# Editing a minibinder against a VapC toxin

Our target was a *Sphingomonas* VapC family toxin from a type II toxin-antitoxin system, or possibly one domain of it.

Target sequence: MVDSNVLIDVFNRDPQWLDWSRAQIQRLNDDGHELVVNHVIVAEIATNFSSVGEMRDMLDQLDIEILPLNEDVAFAAGRAFRDYRRAHRERDAILADFLIGGQAATLSAPILTRDQSLYRRYFPDLTLITPETHHG

Starting minibinder, 79 residues: SEEEERIKREILKLMREAKTLPEFKRRVREMFMSGGGVSIEIVREMIRIAEEQRRELPEDAEEIQKVIEKRKNTLRLLQ

This is the structural model for those sequences.
Amino acid sequence: MVDSNVLIDVFNRDPQWLDWSRAQIQRLNDDGHELVVNHVIVAEIATNFSSVGEMRDMLDQLDIEILPLNEDVAFAAGRAFRDYRRAHRERDAILADFLIGGQAATLSAPILTRDQSLYRRYFPDLTLITPETHHG
Amino acid sequence: SEEEERIKREILKLMREAKTLPEFKRRVREMFMSGGGVSIEIVREMIRIAEEQRRELPEDAEEIQKVIEKRKNTLRLLQ
């Protein structure tokens, strides 16, 4: 599953991360992985496009599929978010962040991301593909 | 820019030279991650190359046809 920060690196040509983010998209496709995003990730990248059609065309160009949310993912995300709020720690995370982790967990799918902190804490069984674990 | 156009023309060459479907699809993705947008003329050339590759890779013709249809949609959006 491809997190928004990796896609934004490519779309905005981030001067630090473009090369890493492009290389991971290419490597995962070359290795025969199915690259996916969910509707939360769609919402987070929407500002890079003028229409749904333009966005779908770009995702199709990168061989990235859109997966809809479902009741199982939403329920798992809601449970994890409740546990987060009960801890009364930092208030930087919102329910939407948990919908990304919840879907990857439901699929038993890795997450490609530059920001692992939430996933490592609240979805500890997920495989994470990050600059720290994959450097080139 | 001129450098971006040179990179895109090199990617077109690599698409034509691709010997496998995964290699061909990698070059398609590379085109759209190369920056600077992709002109109508480049997309038309990608379609012509994909049509040639459909003939050269007959076992992959169905998958290559999907690439052709996606690029025709790209062309409509640019017009």
């Amino acid at each position: 599953m491809v997190d928004s920060n990796v896609l934004i690196d490519v779309f905005n040509r981030d001067p630090q991360w473009l090369d890493w983010s492009r290389a991971q998209i290419q490597r995962l496709n070359d290795d025969g992985h199915e690259l996916v995003v969910n509707h939360v990730i769609v919402a987070e990248i929407a500002t890079n496009f003028s229409s749904v059609g333009e966005m779908r065309d770009m995702l199709d160009q990168l061989d990235i599929e859109i997966l809809p949310l479902n009741e199982d993912v939403a329920f798992a995300a809601g449970r994890a978010f409740r546990d987060y709020r009960r801890a009364h720690r930092e208030r930087d995370a919102i329910l939407a962040d948990f919908l990304i982790g919840g879907q990857a967990a439901t699929l038993s799918a890795p997450i490609l991301t530059r920001d692992q902190s939430l996933y490592r804490r609240y979805f500890p069984d997920l495989t994470l593909i990050t600059p720290e674990t994959h450097h080139g | 820019s001129e450098e971006e156009e040179r990179i895109k023309r090199e990617i077109l060459k690599l698409m034509r030279e691709a010997k496998t479907l995964p290699e061909f699809k990698r070059r398609v993705r590379e085109m759209f991650m190369s920056g600077g947008g992709v002109s109508i003329e480049i997309v038309r050339e990608m379609i012509r190359i994909a049509e040639e590759q459909r003939r050269e890779l007959p076992e992959d013709a169905e998958e290559i046809q999907k690439v052709i249809e996606k690029r025709k949609n790209t062309l409509r959006l640019l017009q």

The site was mostly helical. The target offered a hydrophobic patch of V10, I25 and L62, polar Q26, N29 and Q61, acidic D30, D57, D60 and D63, and basic R13 and R22. The binder faced it with helices 2 and 4, resting its M33 on the patch.

Every structure and binding outcome here came from a model's prediction, with nothing measured at the bench. Each mutant was built from and compared with the baseline, the best design so far. Edits always refer to the binder.

## 1. R29K+S34I

R29, in helix 2, formed salt bridges with target D30 and D63, hydrogen-bonded to Q26 and lay against N29 and L62. S34, in a loop, grazed target R13 and R22. Predicted affinity fell sharply, and no reliable complex emerged. Lysine kept the charge but perhaps lacked arginine's ability to span several partners, though S34I may have contributed.

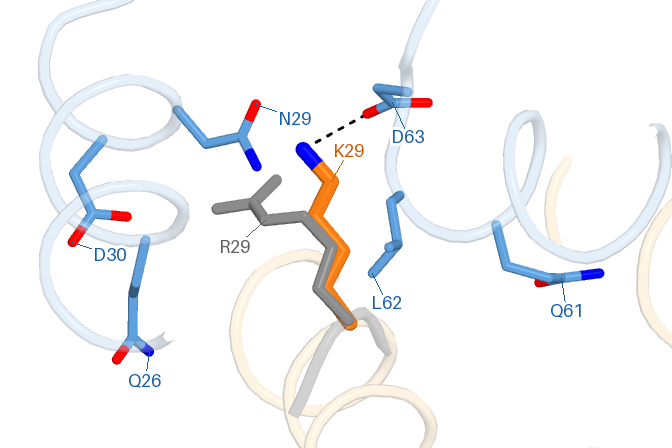
R29K beside target Q26, D30 and D63, with the old side chain gray, the new one orange and target residues blue. In every panel, a dashed line is a polar contact in that particular model; the text follows the consensus of the predictions, so the two can differ.

## 2. V28P+R29D

V28 only brushed target Q61, while R29 bridged target D30 and D63. This mutant badly underperformed in silico and had no trustworthy pose. Either edit could have done it: proline disrupts helices, and aspartate would face two like charges.

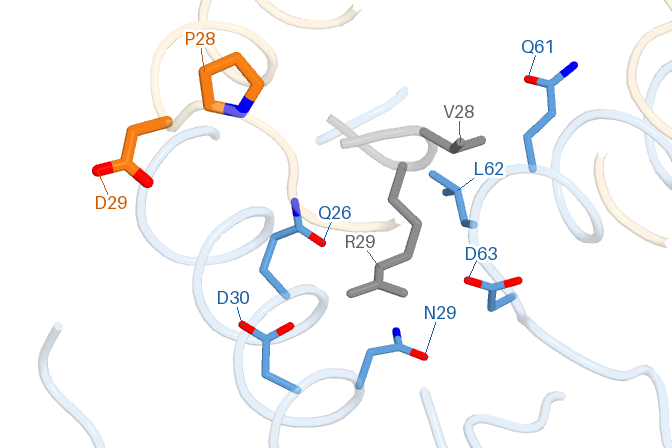
V28P+R29D overlaid on the baseline pose, near target D30, Q61 and D63.

## 3. K70E

Over in helix 4, K70 rested against target D60. Changing it to glutamate was predicted to weaken binding greatly, leaving the binder without a clear placement. Repulsion from target D60 and nearby D63 was the likely cause.

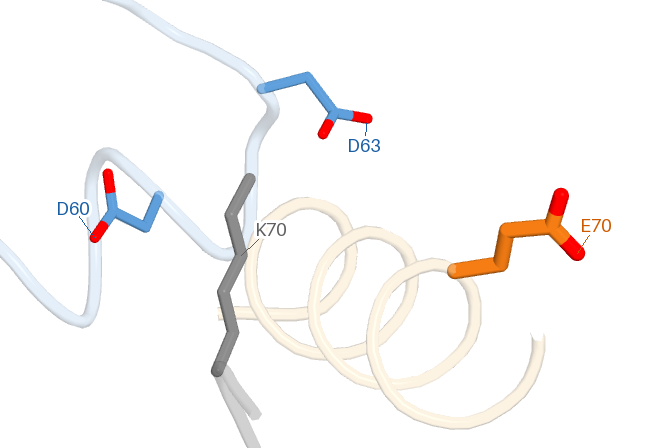
K70E overlaid on the baseline pose, beside target D60 and D63.

## 4. R29G+S34A

R29 linked target Q26, D30 and D63, and S34 skimmed target R13 and R22. Predicted affinity decreased steeply, with no dependable pose. Glycine removed the bridging side chain and may have loosened the helix, but the alanine's share was unknown.

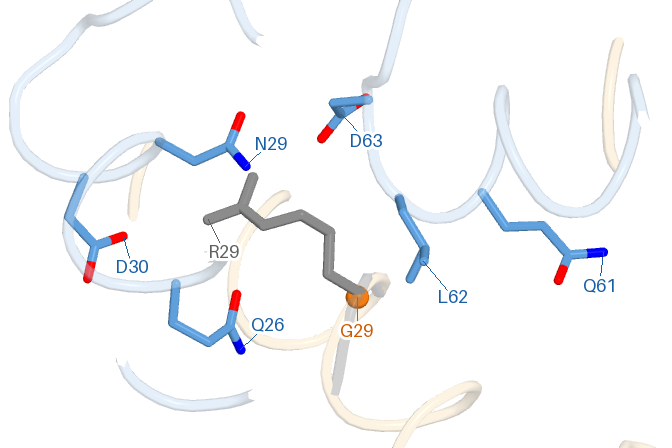
R29G overlaid on the baseline pose, near target Q26, D30 and D63.

## 5. F32V+R71D

F32, in helix 2, leaned on target Q61, and R71, in helix 4, lightly touched target D57 and Q61. The mutant underperformed in silico. V32 met target M58, Q61 and L62, and D71 hydrogen-bonded to Q61. However, binder M33 lost its backbone hydrogen bond to target R22, so the new contacts may have reflected a less favorable seating.

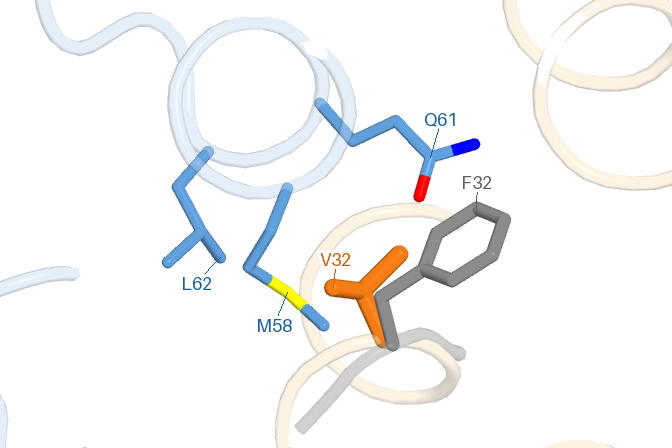
F32V beside target M58, Q61 and L62.

## 6. K25R+V38R

K25, in helix 2, just reached target D63, and the loop residue V38 had no lasting target contact. Together the edits were predicted to weaken binding severely. No convincing complex formed, which those sparse contacts did not explain.

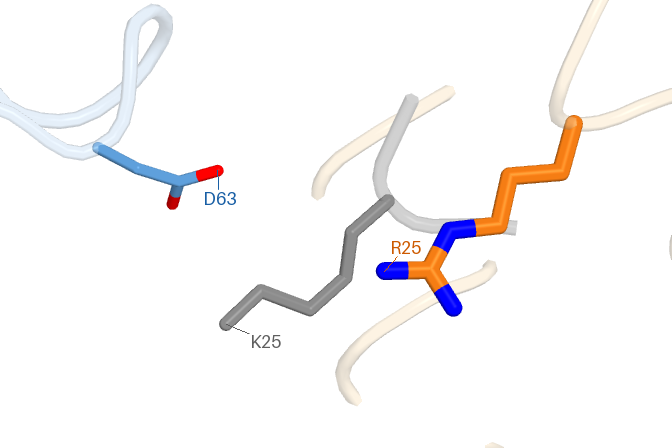
K25R overlaid on the baseline pose, near target D63.

## 7. K70N+N73H

K70 lay on target D60, and N73, also in helix 4, grazed target D57. Here predicted affinity dropped a long way. H73 settled against target D57 and binder K25 paired with target D63, but N70 only skimmed D57 and D60. Losing a long, positive side chain probably outweighed the gains.

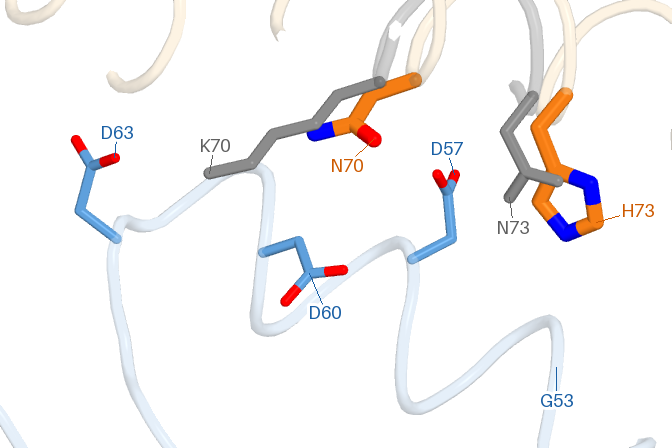
K70N+N73H near target D57, D60 and D63.

## 8. F32L+S34L

F32 sat against target Q61, with S34 at the fringe of target R13 and R22. The double leucine mutant underperformed in silico. L32 still met target Q61, and L34 made only glancing contacts. Binder K25 and K70 gained salt bridges, but hydrogen bonds from binder M33 to target R13 and binder T74 to target D57 disappeared, suggesting a shifted fit.

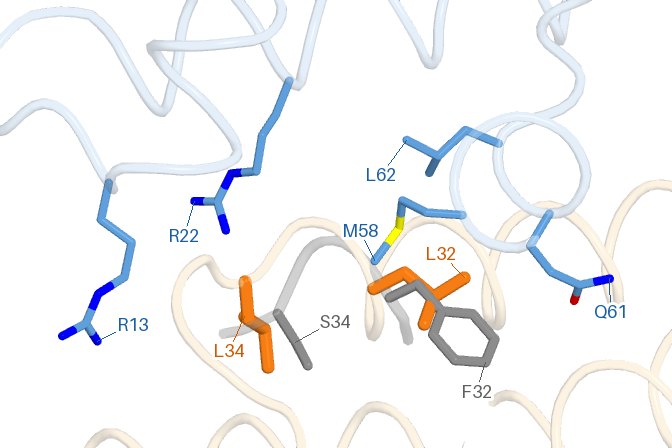
F32L+S34L near target R13, R22, Q61 and L62.

## 9. F32Q

Now F32, the ring against target Q61, changed alone. Predicted affinity decreased drastically, and the pose became uncertain. Glutamine probably could not replace the ring's broad nonpolar surface, whether against the target or within the binder.

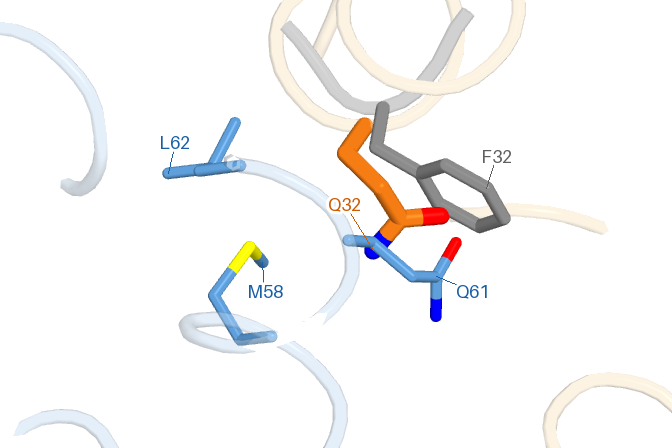
F32Q near target M58, Q61 and L62.

## 10. K25G

K25 had only a faint contact with target D63. The glycine mutant underperformed by a wide margin in silico, with no credible pose. A less stable helix 2, or less positive charge near the target's acids, might have been responsible.

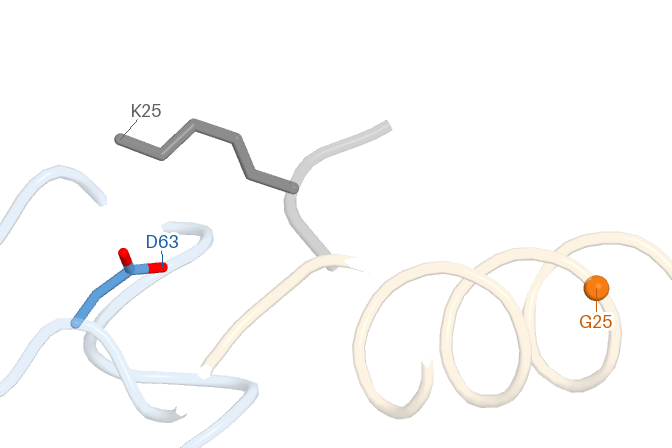
K25G overlaid on the baseline pose, near target D63.

## 11. K70M+L77I

Along helix 4, K70 touched target D60 and L77 touched target D57. This pair was predicted to weaken binding substantially. Both replacements kept those contacts, though binder M33 lost its backbone hydrogen bond to target R13. Methionine offered length without charge, hinting that packing alone was insufficient, although isoleucine's weaker preference for helices could also have mattered.

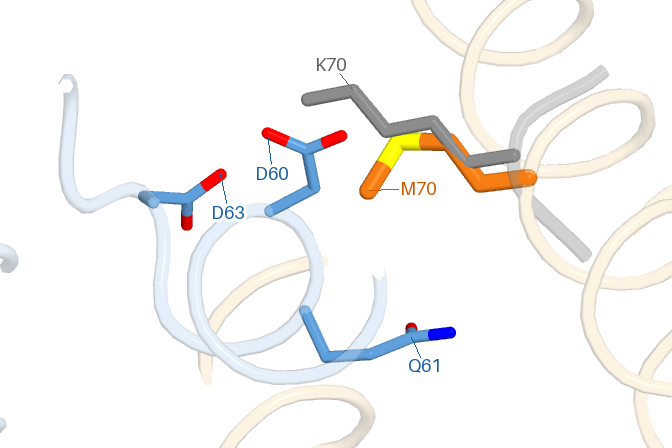
K70M near target D60, Q61 and D63.

## 12. F32L+S34G

F32 covered part of target Q61, while S34 brushed target R13 and R22. Predicted affinity plunged, and no reliable pose remained. Mutant 8 also carried F32L and lost less, so glycine at 34 was worse than leucine in this setting, perhaps because it slackened the loop following binder M33.

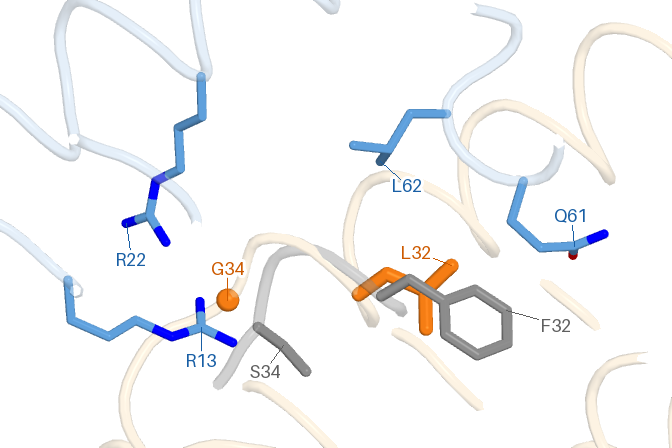
F32L+S34G near target R13, R22, Q61 and L62.

## 13. F24L

F24, in helix 2, had no persistent contact with the target. The leucine mutant outperformed the baseline in silico and took its place. L24 stayed clear of the target too, but binder K70 gained a hydrogen bond to the backbone of target D60. The effect was presumably indirect, perhaps through adjusted packing between the binder's helices.

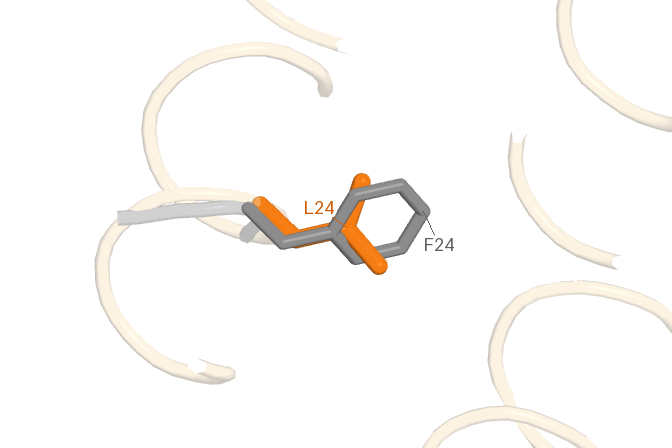
F24L, with no target residue close enough to draw.

## 14. S34N+K70R

In the F24L baseline, S34 made a backbone hydrogen bond to target R13. K70 lay on target D60, bonded to its backbone and formed a salt bridge with D63. Predicted affinity decreased with these edits. N34 added a hydrogen bond to target R22, but binder M33 lost its bond to R13. R70 kept the salt bridge while leaving target D60, suggesting that shape mattered alongside charge, though neither edit was tested alone.

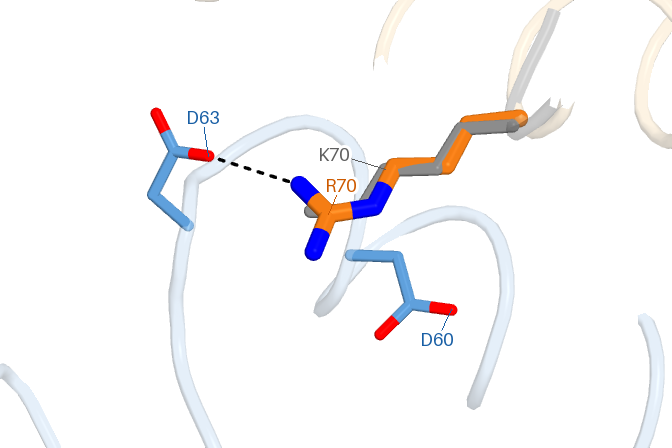
K70R beside target D60 and D63.

## 15. R29L

We return to R29, which joined target Q26, D30 and D63 and packed against N29 and L62. Leucine here was predicted to weaken binding dramatically, and the complex could not be placed with confidence. This single edit suggested that hydrophobic bulk could not replace arginine's polar network.

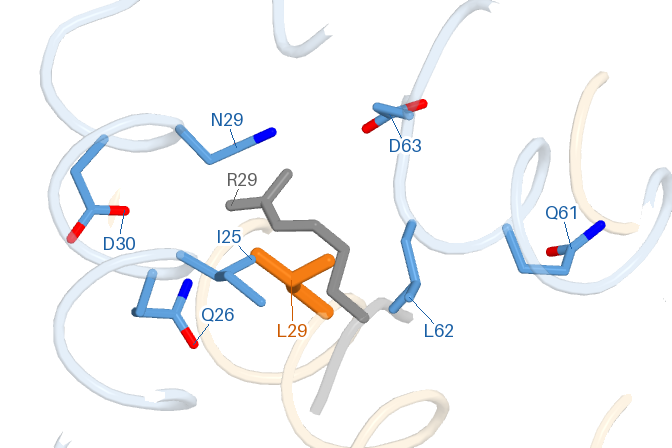
R29L near target Q26, D30, L62 and D63.

## 16. F32H+L77Y

F32 rested on target Q61, and L77 on target D57. In silico, the mutant underperformed. H32 still met target Q61, while Y77 reached both G53 and D57. The contacts gave no clear reason, although a more polar ring at 32 may have been a poorer match.

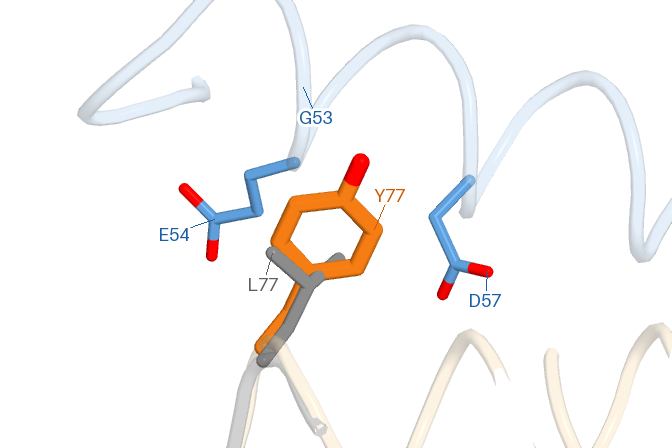
L77Y near target G53, E54 and D57.

## 17. R26D

R26, in helix 2, formed a salt bridge with target D30 and a backbone hydrogen bond with target Q26, packing against both. Predicted affinity fell heavily, and no firm pose was found. Reversing the charge probably turned attraction to target D30 into repulsion.

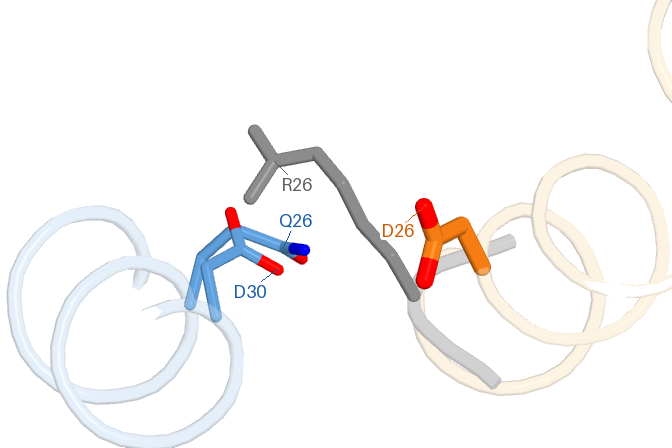
R26D overlaid on the baseline pose, beside target Q26 and D30.

## 18. P22K+R71L

P22, in helix 2, had no regular target contact, and R71 grazed target Q61. The pair was predicted to strengthen binding and became the baseline. K22 lay against target D30 and hydrogen-bonded to its backbone, while L71 still only brushed target Q61. The lysine's new contact was a plausible cause, but the two edits were not separated.

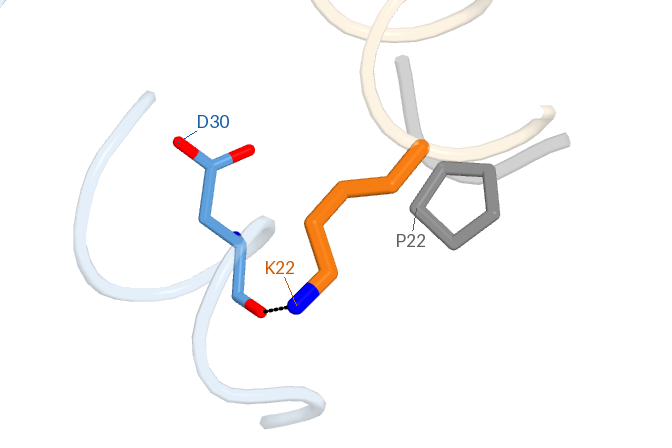
P22K beside target D30.

## What this target wants from a binder

The best design carried P22K+F24L+R71L. It far outperformed the start in silico, and its interface was predicted with confidence.

Final sequence: SEEEERIKREILKLMREAKTLKELKRRVREMFMSGGGVSIEIVREMIRIAEEQRRELPEDAEEIQKVIEKLKNTLRLLQ

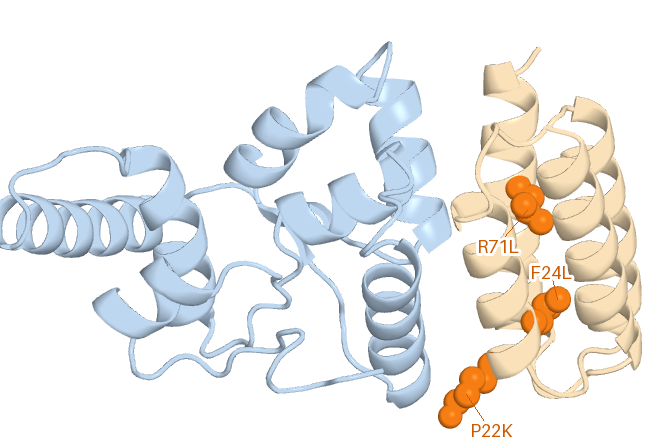
The whole final complex, with the target pale blue, the binder pale orange and side chains that differ from the start as orange spheres.

The predictions favored positive side chains facing the target's acids. On the binder, that meant arginine at 26 for target D30, arginine at 29 between D30 and D63, and lysine at 70 for D60 and D63. Lysine at 22, arriving with leucine at 71, extended the contact with target D30.

They also favored phenylalanine at binder position 32, against target Q61, and leucine at 24, away from the interface. Binder M33 covered target V10, I25 and L62, and binder T74 hydrogen-bonded to target D57 and Q61, though neither was ever edited. Binder S34 bonded through its backbone to target R13, and binder L77 rested on target D57.

The changes to avoid, by these predictions, were acidic residues at binder positions 26, 29 or 70, loss of charge at 29 or 70, smaller or more polar residues at 32, and glycine or proline within helix 2. Even mutants that kept the charge at 29 or 70 lost predicted affinity, though each carried a second edit.